Interviewer: The target is a DUF4304 domain-containing protein from Pseudomonadota.

Target sequence: MPTPSPVVSQFEFSTVALLSQGNGNERARQDDPGVEEVVQPYLRSAKFSGAFPHYRRIGNDRIDLVTFQFDKNGGGFIMETAQCSVDGIITAWGAHIAPSKATAWDVHPDKRTRIKAKAGAGTNAWFRFDESLPSIVAEDALKHLKAALGRPEISN

Starting binder: MDLKEIKEQLTPEQRKELKKIHKLYVDIFRKLKTDPNIPITEEMDEMVYEEEKEHGRVFYKLLI

Designer: Every structure and binding outcome here is a computed prediction, and none is a measurement.

Interviewer: The first trial makes two swaps in the binder's second helix. Is there any binding benefit from Y25H with K31A?

Designer: None, the pair is a predicted liability. Binder Y25 hydrogen bonds to the backbone of target V8 and rests against F11, whereas the shorter histidine finds no lasting partner, and the binder shifts. Position 31 only grazes target K72 either way. Losing the tyrosine is the likelier cause, though this trial cannot separate the swaps.

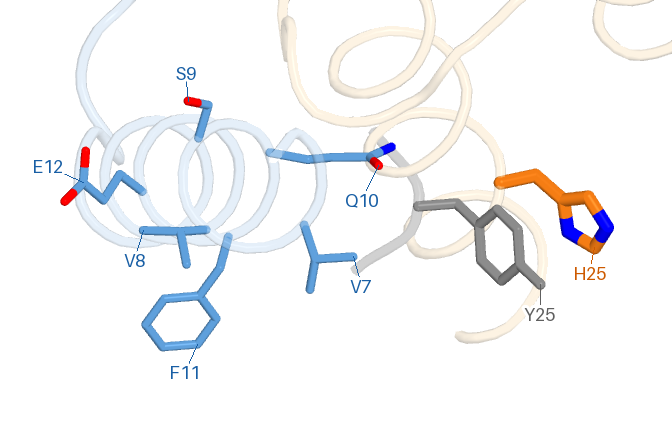
Y25H beside target residues V7 to E12, with the old side chain gray, the new one orange and the target's residues blue. Dashes in these pictures mark polar contacts in a single prediction; some don't hold up in repeat predictions, and the text doesn't count them.

Interviewer: Does E43D, in the third helix, reduce the binder's affinity?

Designer: Yes, predicted affinity decreases. The glutamate lies against target T123, and aspartate loses that contact. It keeps the charge but is one carbon shorter, so reach may be what matters.

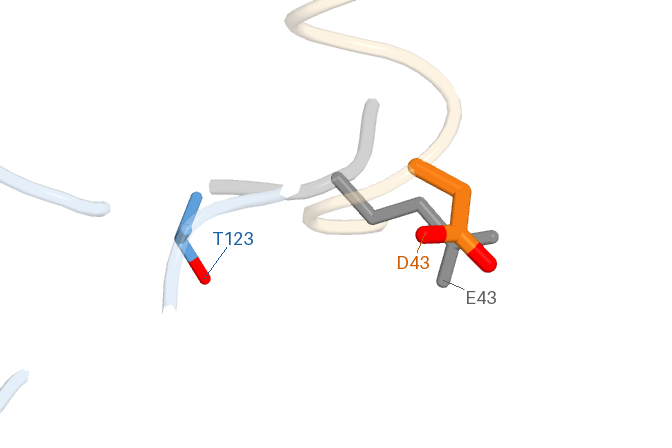
E43D with target T123.

Interviewer: Suppose D45N were present in that helix. Would this become a poorer binder?

Designer: Yes, a poorer one in the prediction. Binder D45 forms a salt bridge with target R114 and sits against W126. Asparagine keeps the tryptophan contact but loses the bridge, and the binder repositions. The side chains are nearly the same size, which points to the missing charge.

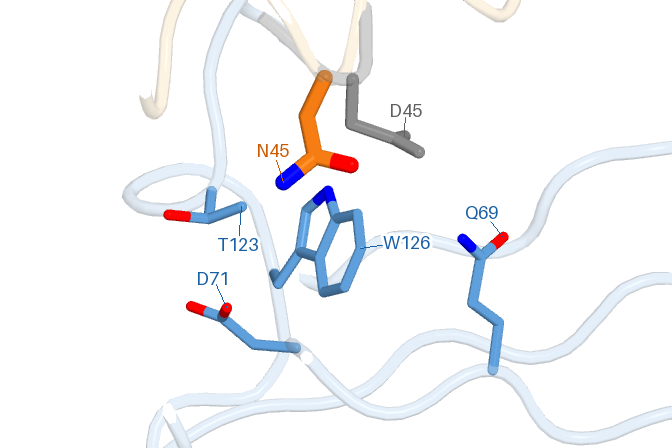
D45N with target Q69, D71, T123 and W126, the old binder laid onto the new pose.

Interviewer: Any benefit from E52A, further along the third helix?

Designer: None, it is a large predicted liability. Binder E52 leans on target P109 and pairs with R112. With alanine, no reliable bound arrangement emerges. A methyl group offers neither charge nor reach, so I infer that the glutamate anchors this end of the helix.

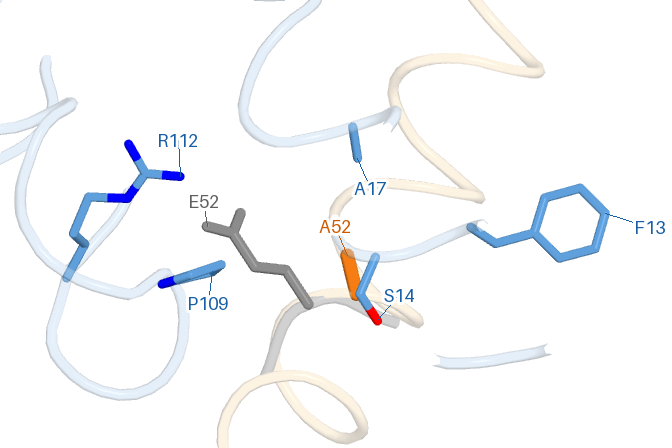
E52A with target F13, S14, A17, P109 and R112.

Interviewer: Back at position 43, does E43T reduce affinity?

Designer: Yes, modelled affinity falls. Threonine also loses target T123. The binder moves, and its E42 gives up hydrogen bonds to the backbone of target N124 and W126, along with its packing against W126. Both shorter replacements fare worse, consistent with a need for length.

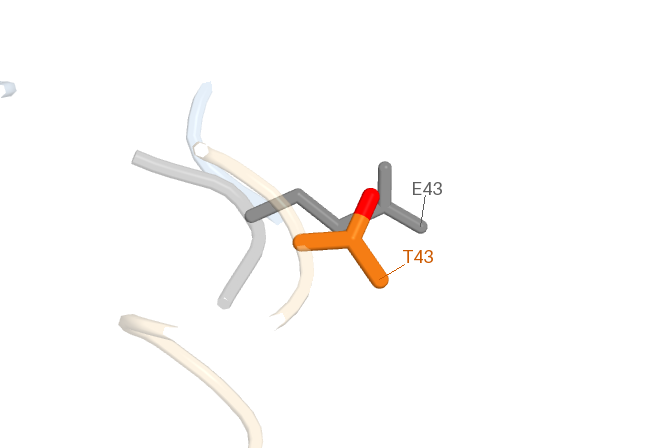
E43T, the old binder laid onto the new pose, with no target residue close enough to be drawn.

Interviewer: Suppose Y25E and D45L were present together. A poorer binder?

Designer: Yes, a far poorer one is expected. Glutamate at 25 loses the tyrosine's hold on target V8 and F11. Leucine at 45 cannot pair with target R114 and only brushes W126. In the shifted complex, binder E42 again loses backbone hydrogen bonds to N124 and W126, and new contacts near target T123 apparently do not compensate. Either swap could contribute, and the starting design remains the best design so far.

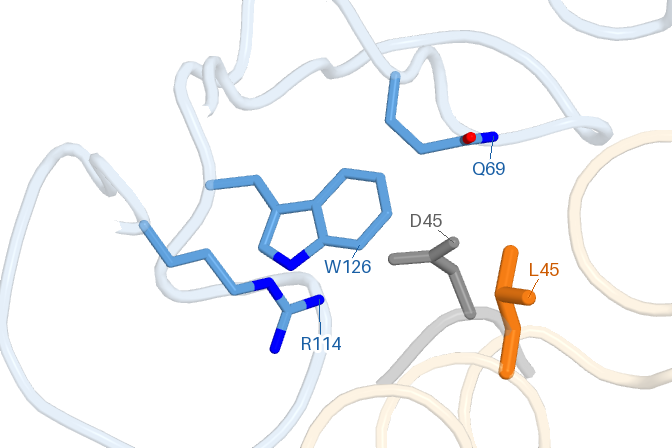
D45L with target Q69, R114 and W126.

Interviewer: Any benefit from T41G, in the loop before the third helix?

Designer: Yes, a predicted benefit, and this becomes the best design so far. Threonine grazes target N73, and glycine only skims D71 and N73, so direct contacts explain little. The binder resettles: its T34 gains a backbone hydrogen bond with target G24 and its P36 meets R27, while its K33 leaves Q69. Glycine permits backbone angles that threonine disfavors, which may let the loop fit better.

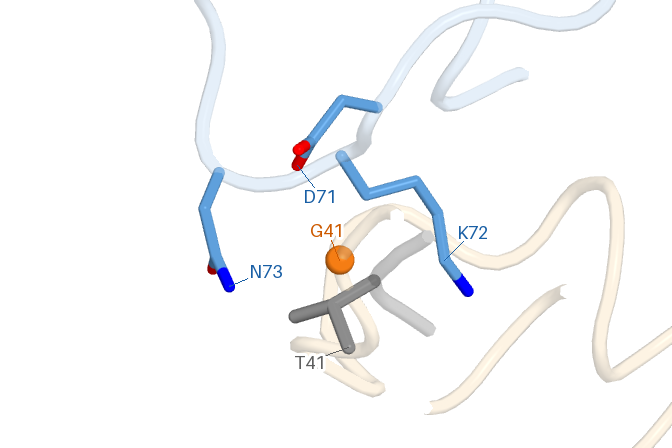
T41G with target D71, K72 and N73.

Interviewer: With T41G carried forward, does K31M with Y60N, in the second and third helices, reduce affinity?

Designer: No, predicted affinity is about steady. In the best design so far, binder K31 hydrogen bonds to the backbone of target L18 and lies against L18 and L19. Methionine keeps none of this, while asparagine at 60 touches target H108 as tyrosine does. The binder shifts and loses its recent contacts with target G24 and R27, which suggests those are dispensable. Neither swap is kept.

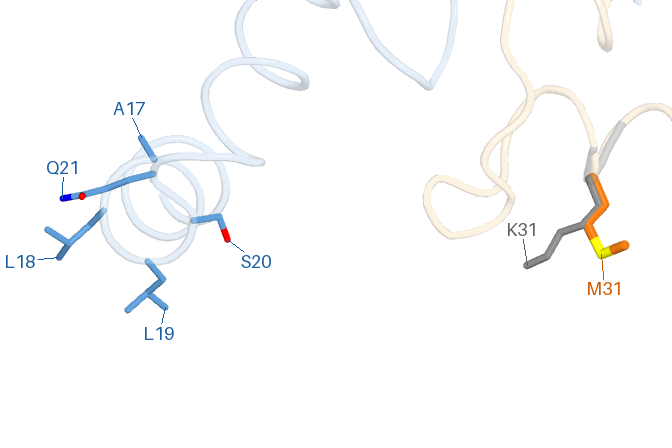
K31M with target residues A17 to Q21.

Interviewer: Suppose V26H were present in the second helix. Would the binder be poorer?

Designer: No, it is modelled as about as good as before. Valine and histidine both rest against target W93. That broad indole ring seems to accept either a small hydrophobic group or a polar ring. Valine stays.

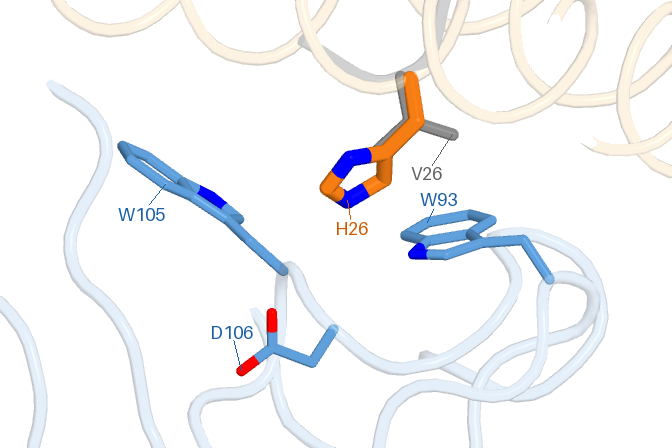
V26H with target W93, W105 and D106.

Interviewer: Any benefit from L18E with K33A, both in the second helix?

Designer: None, they are a large predicted liability, leaving no dependable model of the complex. Binder K33 lies against target W105, despite the like charge of R112 nearby, and alanine is probably too short to replace it. Binder L18 has no lasting target contact, but a charge there could disturb the binder's own fold. The blame cannot be divided.

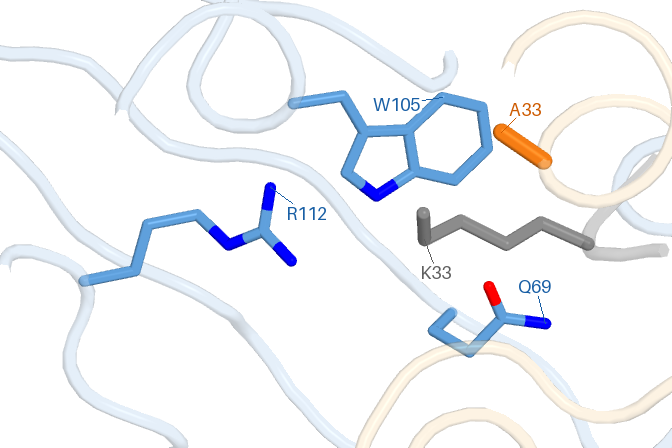
K33A with target Q69, W105 and R112, the variant laid onto the earlier design's pose.

Interviewer: Does E46Y, in the third helix, reduce affinity?

Designer: Yes, computed affinity drops sharply. Binder E46 forms salt bridges with target R114 and K116, and both hydrogen bonds to W126 and rests against it. Tyrosine trades all that for contact with target A121. The binder shifts, losing backbone hydrogen bonds to target G24, D71 and K72. A neutral ring seems a poor substitute for a carboxylate between positive side chains.

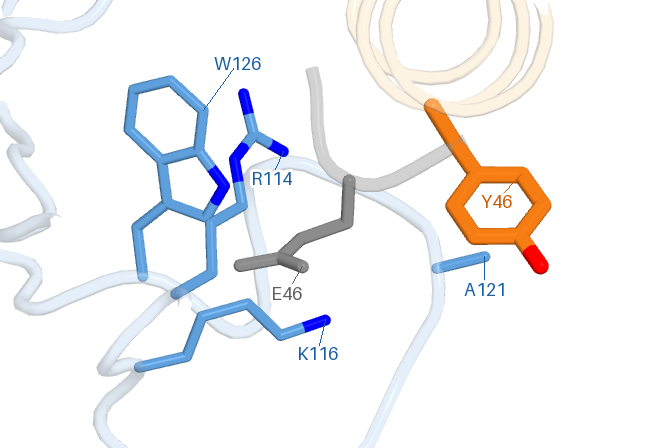
E46Y with target R114, K116, A121 and W126.

Interviewer: Suppose P39D, in the loop, came with E46K. A poorer binder?

Designer: Yes, far poorer in the prediction, which cannot place the binder with any certainty. Lysine would bring positive charge to target R114 and K116, where glutamate forms salt bridges. That fits the tyrosine result, since both remove the acid. Binder P39 only brushes target N73, but replacing it could alter the loop, so it may share the blame.

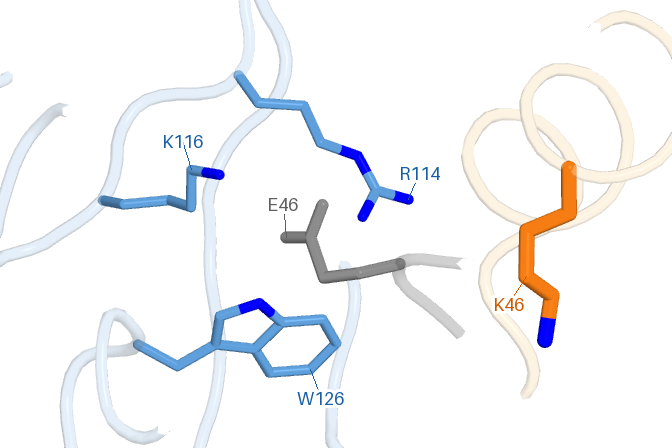
E46K with target R114, K116 and W126, the variant laid onto the earlier design's pose.

Interviewer: Any benefit from K31A without a second swap?

Designer: No predicted benefit, and no harm. Alanine gives up the lysine's contacts with target L18 and L19 and merely grazes K72, so those contacts appear to add little. This also points toward Y25H as the trouble in the first trial, although that design lacks T41G. Lysine stays.

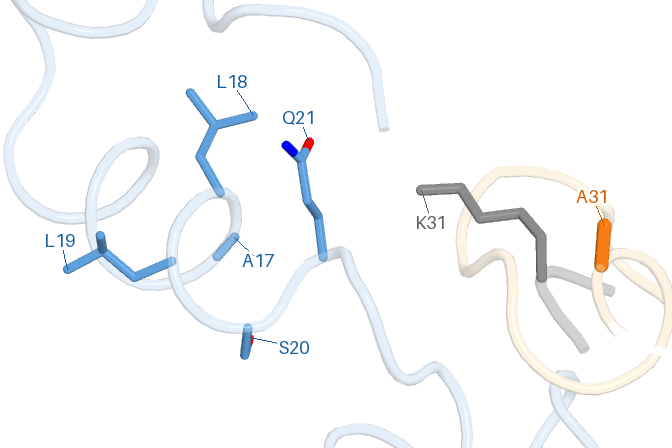
K31A with target residues A17 to Q21.

Interviewer: Does K33R in the second helix, with G56T in the third, reduce affinity?

Designer: No, predicted affinity increases, making this the best design so far. Arginine keeps the contact with target W105 and adds Q69, though it is still near the positive R112. Threonine replaces glycine's backbone hydrogen bond to target H108 with packing against H108 and P109, and binder Y60 now reaches target A92. Arginine's broad, flat tip and threonine's extra bulk may both fill space, but neither swap can be credited alone.

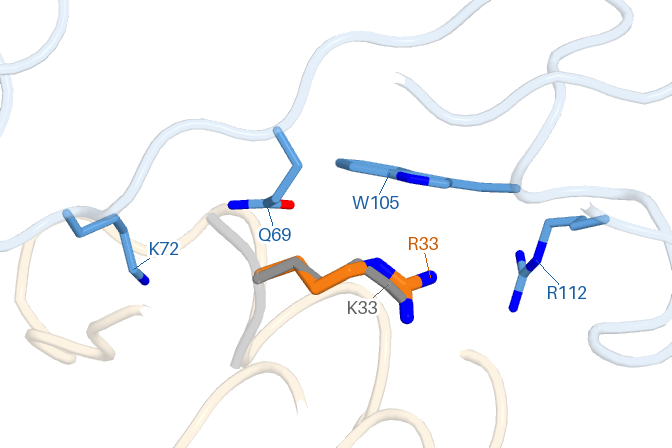
K33R with target Q69, K72, W105 and R112.

Interviewer: Keeping both, suppose P39Q and Y49N were added, in the loop and third helix. A poorer binder?

Designer: No, about as good as before is the prediction. Glutamine at 39 skims target K72 and N73, hardly more than proline does. Asparagine at 49 loses the tyrosine's hydrogen bond to the backbone of target P109 but still touches R114. That bond seems expendable, unless the swaps offset each other. Neither is kept.

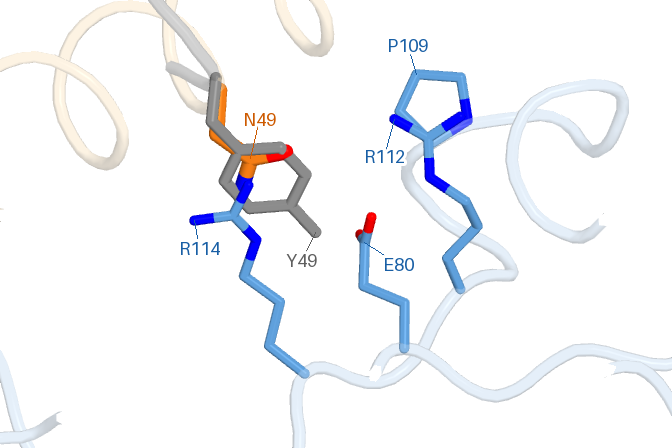
Y49N with target E80, P109, R112 and R114.

Interviewer: Any benefit from P36E, in the same loop?

Designer: No benefit and no harm in the model, so proline stays. It only grazes target N25, whereas glutamate lies against R27 and forms a salt bridge with it. The contacts do not explain the lack of gain, though a bridge exposed to water often adds little.

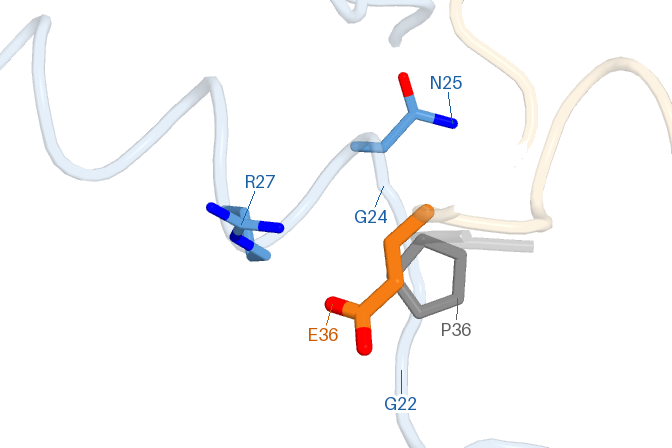
P36E with target G22, G24, N25 and R27.

Interviewer: Which design is best overall?

Designer: The one carrying T41G, K33R and G56T. It is predicted to bind far better than the start, with a confidently modelled interface.

Final binder: MDLKEIKEQLTPEQRKELKKIHKLYVDIFRKLRTDPNIPIGEEMDEMVYEEEKEHTRVFYKLLI

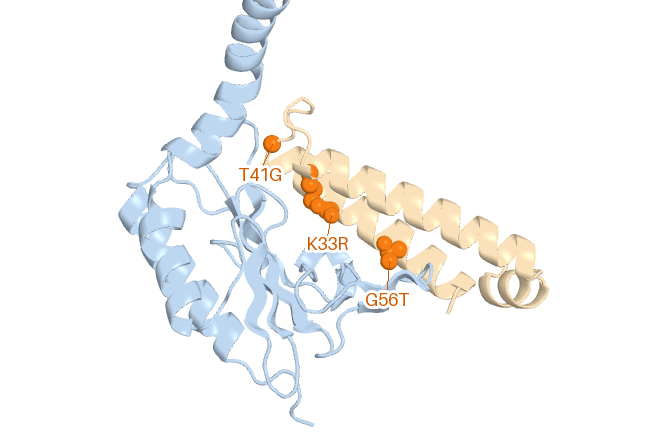
The whole final complex, with the target pale blue, the binder pale orange and the side chains that differ from the start as orange spheres.

Interviewer: What does this target want from a binder?

Designer: Above all, the predictions favor acidic side chains on the binder's third helix: D45 facing target R114, E46 facing R114 and K116, and E52 facing R112. They also favor the longer glutamate at 43, against target T123. Binder E42 engages the target's backbone from N124 to W126 and pairs with R128, though no trial swaps it.

On the second helix, binder K19, H22, K23 and V26 cover target W93, while R30, R33 and T34 meet W105. The loop hydrogen bonds to target K72 through its backbone and does better with glycine at 41. Arginine at 33 and threonine at 56 are favored as a pair. Binder positions 26, 31, 36, 39, 49 and 60 tolerate at least one alternative, some only tried in pairs.

The predictions argue against removing the acids at 45, 46 and 52, shortening residue 43, or combining L18E with K33A. They also suggest caution in replacing Y25, although it has no steady target contact in the final complex.